# Designing a minibinder for a DUF721 domain-containing protein

The target is a DUF721 domain-containing protein from a Bacteroidales bacterium.

Target sequence: MSRHNIKSLGDAINEFIHEHKLEEKIYEVKIIDEWKKIMGHNVSILTQSITLKNGKLTITLKSSVLRNELQMSKQRVITIINSYLGQSVVKDIIFK

Starting binder: DHLSEKEAYAAALRMAFEKSKEKAEEEGMSEDDFEVMFLRNLIRFVKRIRKGISPEEFLERFEEYLQ

Predicted complex (target, then binder):
């Protein structure tokens, strides 16, 4: 019983995520929790908020200079984030 | 037996979700903020499980973790 319940728990969690349509939300949580690893210390301390909806990642930044810089490199940022997630989740980024 | 165990975990997870959602609504939390908070706690709680946990223990301990 208990030796096999880890797989059954994992299966139940996956079913729950799908049933409640939380697949995108769980990626949002992963991006938030690992943001410093993904983008580095300097970007992370200048980031105010991160949300993911319908494949669009909205990133609110404290610095207009950084916002400009990242906008010019938008496609590279998308590639870095999706590579880190192992899936093409982010379709576009909105820097604010 | 295996299906019954999965179903028991699913029921426990659904119960914890609905109970926590009702409390979040009473406190005025947005649905998006609740979902983020719930998933963060779920991921963190599951990472702490080193041994098997029964569906009943999962419900009890996870609901307490969410408090």

Every structure and binding outcome here is a computer prediction rather than a measurement.

## Step 1

The binder variant K6->Y/V36->D/L39->N is predicted to bind far more weakly than the reference, initially the starting design. Binder K6 forms a salt bridge with target E15, V36 leans on target K25, and L39 nestles among target L22, K25 and I26. The variant cannot be docked reliably. Removing the charge pair and putting polar groups against a largely greasy surface could both contribute.

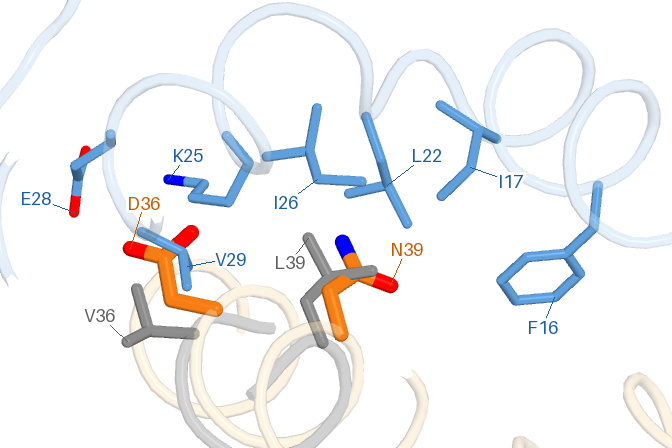
L39->N and V36->D, laid onto the earlier design's pose near target L22, K25, I26 and V29, with old side chains gray, new ones orange and target residues blue. The close-ups each come from a single predicted structure, whose polar contacts are dashed; the text counts only contacts that most of the models share.

## Step 2

F17->I/V36->Q/I53->Q against the reference: a large predicted advantage to the reference. Binder F17, in helix 1, rests against target F16 and H20, V36 meets target K25, and loop residue I53 grazes target N5 and L9. The variant gives up an aromatic ring and two hydrophobic side chains, but without a trustworthy pose we cannot tell which loss matters.

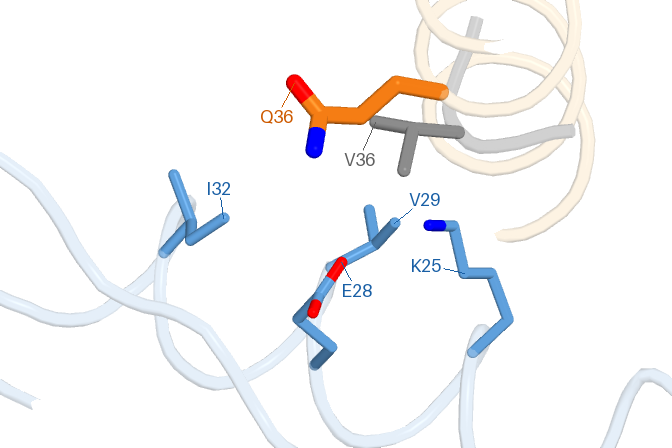
V36->Q beside target K25, E28, V29 and I32.

## Step 3

For H2->D/F58->W, the predicted effect on binding is essentially nil, and the reference stays. Binder H2 hydrogen-bonds to target S8, whereas aspartate only brushes target H4 and S8. In helix 3, tryptophan takes over the contact with target L9. The hydrogen bond therefore looks dispensable, and position 58 seems to have room for a larger ring.

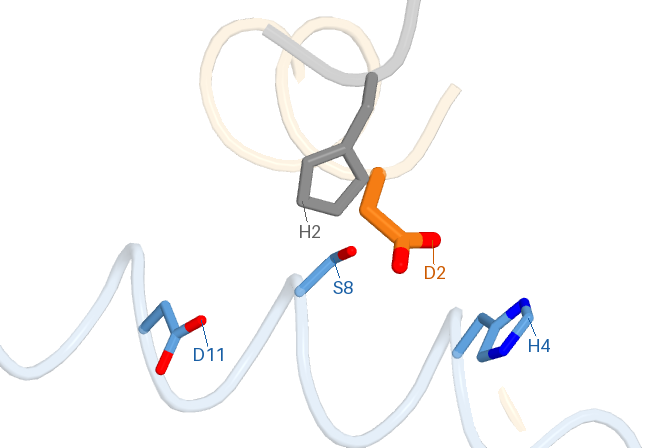
H2->D beside target H4, S8 and D11.

## Step 4

Looking at Y9->G/R40->N, the computed binding verdict is strongly unfavorable. Binder Y9 covers target N5, S8 and L9; glycine leaves them, makes only a faint contact with target A12, and tends to destabilize helices. Asparagine at 40 still meets target V29 but loses arginine's salt bridge to target D33. Binder K47 picks up that partner, so the missing ring may be the greater loss.

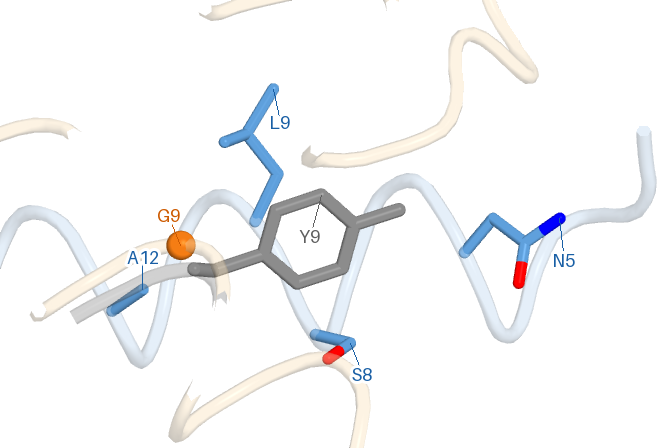
Y9->G beside target N5, S8, L9 and A12.

## Step 5

Here's the takeaway for Y9->F/F17->Y: predicted binding improves, and this variant becomes the reference. Helix 1 in effect moves a hydroxyl from one ring to another. Binder F9 still covers target N5, S8 and L9, and binder Y17 still meets target F16 and H20. Tyrosine may suit a polar neighbor such as histidine, but these unchanged contacts do not explain the gain.

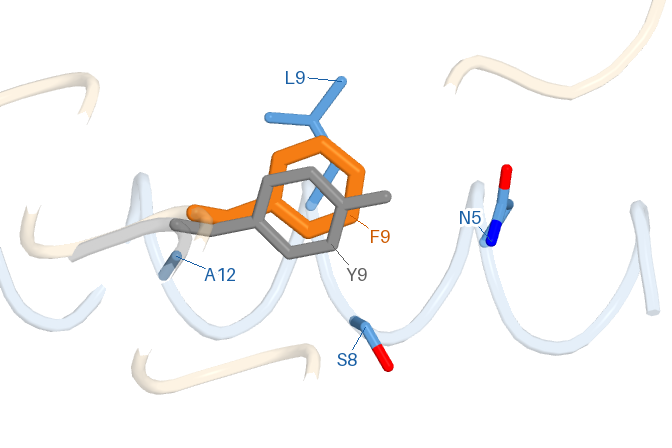
Y9->F beside target N5, S8, L9 and A12.

## Step 6

The A10->V/R14->Q variant is expected to bind on par with the reference, which we keep. Valine fits against target A12 and E15, which alanine hardly reaches. Meanwhile, binder position 14 trades a salt bridge with target E19 for a hydrogen bond to target H20. Both changes may be minor, or better packing may offset the lost charge pair.

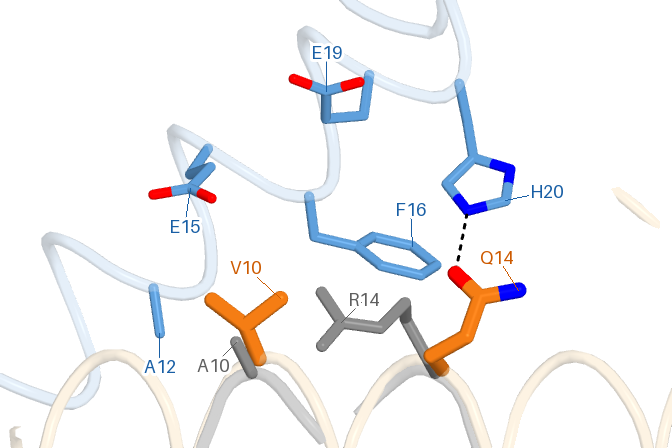
A10->V and R14->Q near target A12, E15, E19 and H20.

## Step 7

Set L42->A/F58->L against the reference, and the prediction favors the reference by a wide margin. Binder L42 contacts target I13, and binder F58 contacts target L9. With both shortened, no dependable complex emerges. The replacements are still hydrophobic, which suggests that volume matters too, either for covering the target or for supporting the binder's own helices.

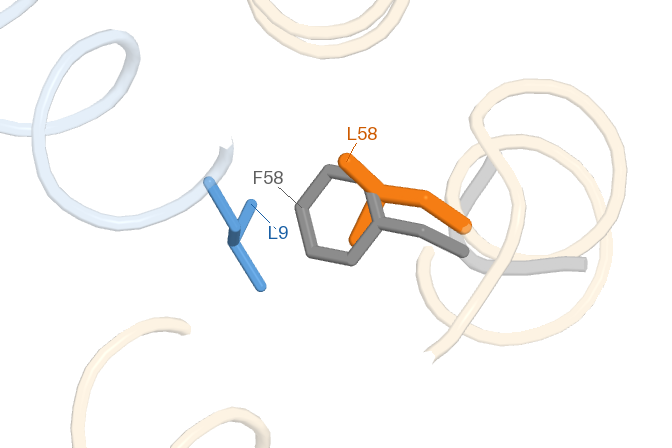
F58->L beside target L9.

## Step 8

The modelled effect of L13->F/S54->A on binding is strongly unfavorable. Binder L13 sits against target I13 and F16, and phenylalanine extends to target L9 and A12 as well. Alanine at 54 loses serine's slight contact with target N5. Elsewhere, binder R40 leaves target V29, and binder R44 loses its salt bridge to target D33. The ring may wedge the partners apart: more local contact need not mean a better overall fit.

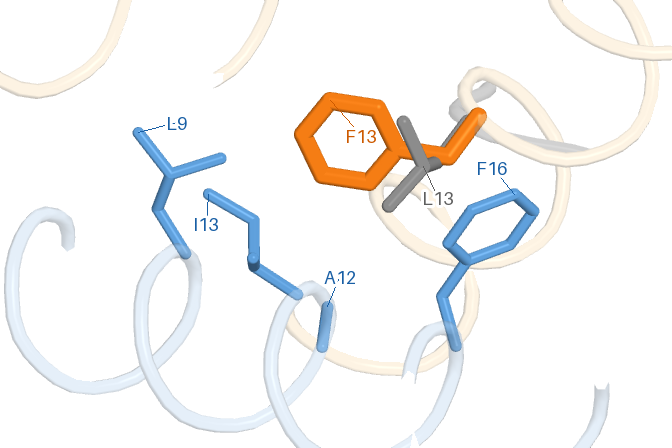
L13->F among target L9, A12, I13 and F16.

## Step 9

For F38->L/L39->F, the verdict on predicted binding is sharply negative. These neighbors in helix 2 face different surfaces: binder F38 meets target F16, while binder L39 fits among target L22, K25, I26 and V29. Exchanging them preserves composition, yet the variant finds no reliable placement. Each site probably needs its own side-chain shape.

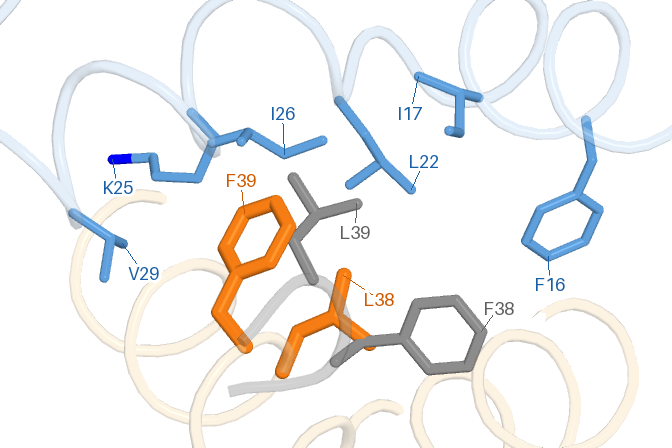
L39->F and F38->L near target F16, L22, K25, I26 and V29.

## Step 10

The upshot of E5->L/D32->N/F38->L is that predicted binding deteriorates greatly. Binder E5 hydrogen-bonds to target N5 and touches target S8; leaucine's plain hydrocarbon retains only a nonpolar contact with N5. Binder position 32 goes from a salt bridge to a hydrogen bond with target K25. Binder L38 still reaches target F16, but without ring-to-ring packing, and the binder R44 bridge to target D33 disappears. The cost cannot be assigned to one mutation.

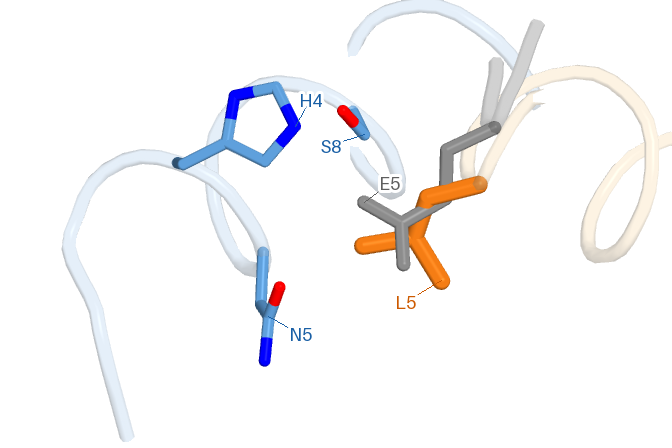
E5->L beside target H4, N5 and S8.

## Step 11

With L39->F/R40->D, computed binding is far weaker than that of the reference. No convincing pose is found. A rigid ring again replaces the leucine lying against target L22, K25, I26 and V29, and may be too bulky there. Aspartate also puts a negative charge where binder R40 pairs with target D33, inviting repulsion.

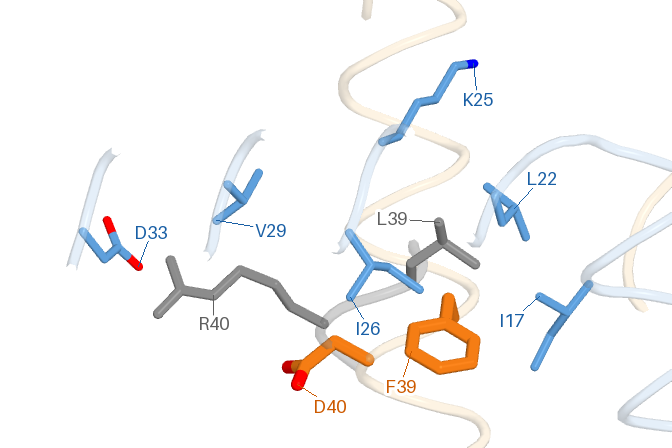
L39->F and R40->D near target L22, I26, V29 and D33.

## Step 12

A10->L/D32->Q/V36->T against the reference: the predicted advantage goes to the variant, and all three mutations are carried forward. Binder L10 lies against target E15 and F16, reaching a ring that neither alanine nor valine does. Binder Q32 hydrogen-bonds to target K25 in place of the salt bridge, and T36, like valine, only skims the target. Added hydrophobic coverage at position 10 is a plausible cause, though it is not tested alone.

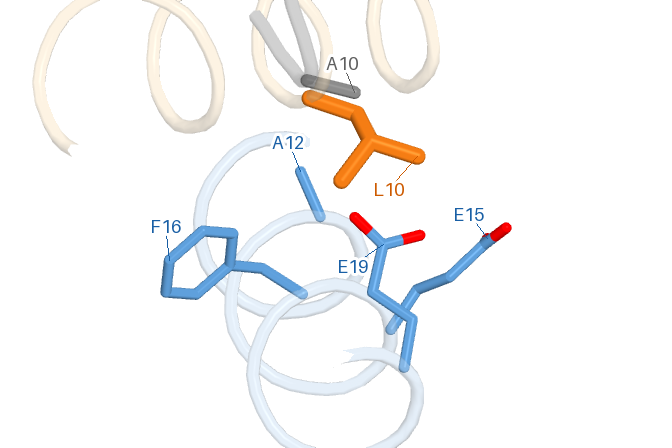
A10->L beside target A12, E15, F16 and E19.

## Step 13

Q32->D/R50->K has no appreciable effect on predicted binding, so the reference stands. Aspartate restores the salt bridge to target K25, while neither residue at binder loop position 50 holds a lasting target contact. Charge pairing and hydrogen bonding seem about equally useful here, making glutamine an unlikely source of the previous gain.

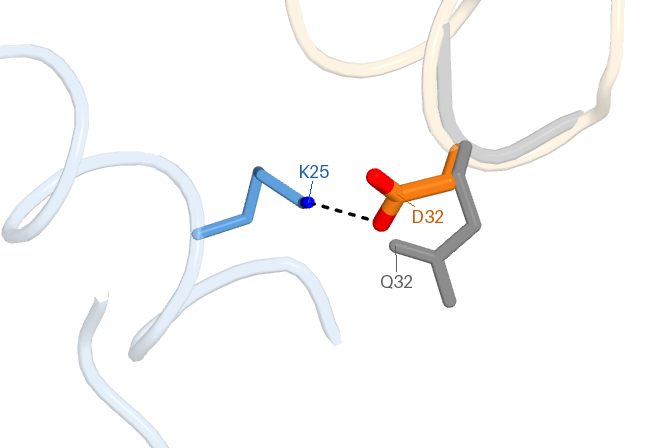
Q32->D beside target K25.

## Step 14

Turning to E5->K/F38->L/F58->L, the modelled verdict is heavily unfavorable. Binder position 5 moves its hydrogen bond from target S8 to target N5. Binder L38 stays against target F16, but L58 scarcely reaches target L9, and binder R44 again parts from target D33. Leucine at either 38 or 58 has accompanied a large predicted loss each time, which points toward the missing rings.

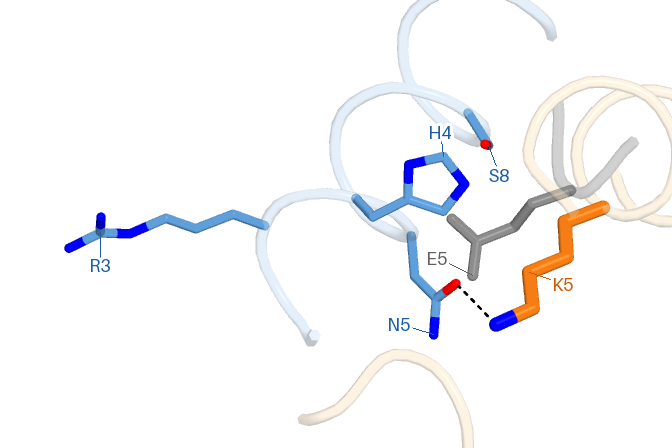
E5->K beside target R3, H4, N5 and S8.

## Step 15

The takeaway for F38->Y/L39->M/F58->H is that predicted binding declines. Binder Y38 keeps target F16, and flexible M39 keeps target L22, K25 and I26 while adding V29. The smaller, more polar H58 leaves target L9 and only grazes target I6. The binder shifts, gaining hydrogen bonds but losing the salt bridges from its R44 and K47 to target D33 and E34. Losing the hydrophobic contact at 58 may unseat it.

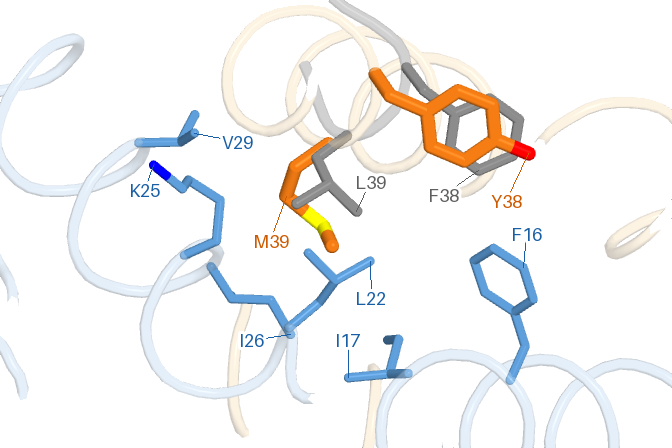
L39->M and F38->Y near target F16, L22, K25, I26 and V29.

## Step 16

The F9->Y/S54->T variant is predicted to bind about as well as the reference, which is retained. Either ring at binder position 9 covers target S8 and L9, and threonine at 54 adds just a glancing contact with target R3. The hydroxyl at 9 appears unimportant, hinting that the gain in step 5 owes more to binder Y17.

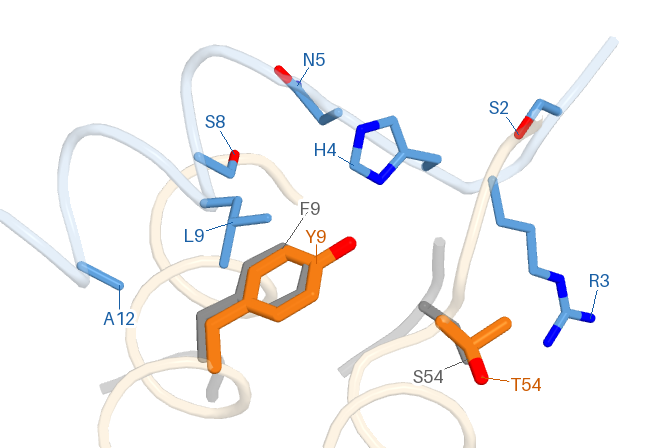
F9->Y and S54->T near target R3, N5, S8 and L9.

## Step 17

I43->K/I53->A against the reference: the computed advantage lies with the reference. Binder I43 rests on target I26 and V29; lysine abandons them and comes only marginally into contact with target E34. Alanine at 53 loses a light touch on target L9. Binder L39 also leaves target L22, and binder R44 leaves target D33. A charged side chain is probably a poor substitute on this hydrophobic patch.

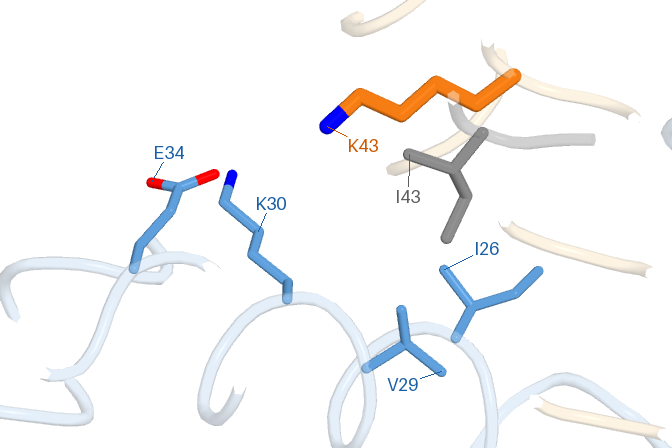
I43->K near target I26, V29, K30 and E34.

## What this target wants from a binder

The best design comes from step 12 and carries Y9->F/A10->L/F17->Y/D32->Q/V36->T. It is predicted to bind far better than the starting design, with a confidently modelled interface.

Final binder: DHLSEKEAFLAALRMAYEKSKEKAEEEGMSEQDFETMFLRNLIRFVKRIRKGISPEEFLERFEEYLQ

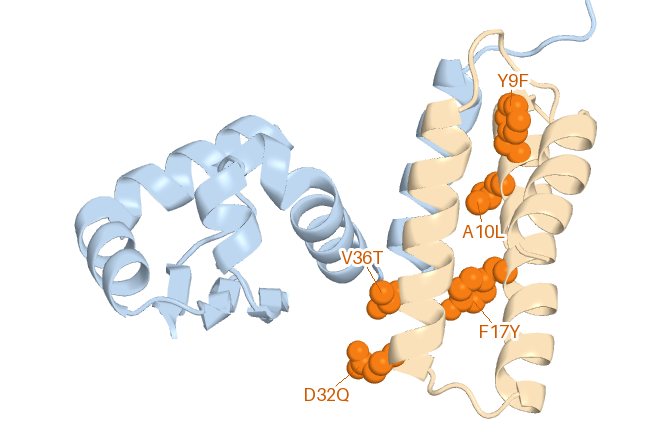
The final complex, with the target pale blue, the binder pale orange and side chains that differ from the start as orange spheres.

The predictions favor a closely fitted hydrophobic interface. Because mutations come in groups, each positional preference is an inference.

In binder helix 1, they favor phenylalanine or tyrosine at 9 over target S8 and L9, leucine at 10 and 13 around target F16, and tyrosine at 17 against target F16 and H20. In helix 2, they favor phenylalanine at 38 against target F16, with L39, L42 and I43 covering target I13, L22, I26 and V29. Position 58 in helix 3 suits phenylalanine or tryptophan against target L9.

Around this core, binder K6, R14, R44 and K47 pair with target E15, E19, D33 and E34, respectively. The R44 bridge vanishes in several variants with weaker predicted binding, though it may simply reflect how well the binder sits. Binder position 32 accepts glutamine or aspartate opposite target K25, and compact valine or threonine suits 36.

The predictions argue against stripping the rings from binder positions 9, 17, 38 and 58, forcing rings into 13 or 39, shortening 42, placing strongly polar groups at 39 or 43, and bringing a negative charge toward target D33.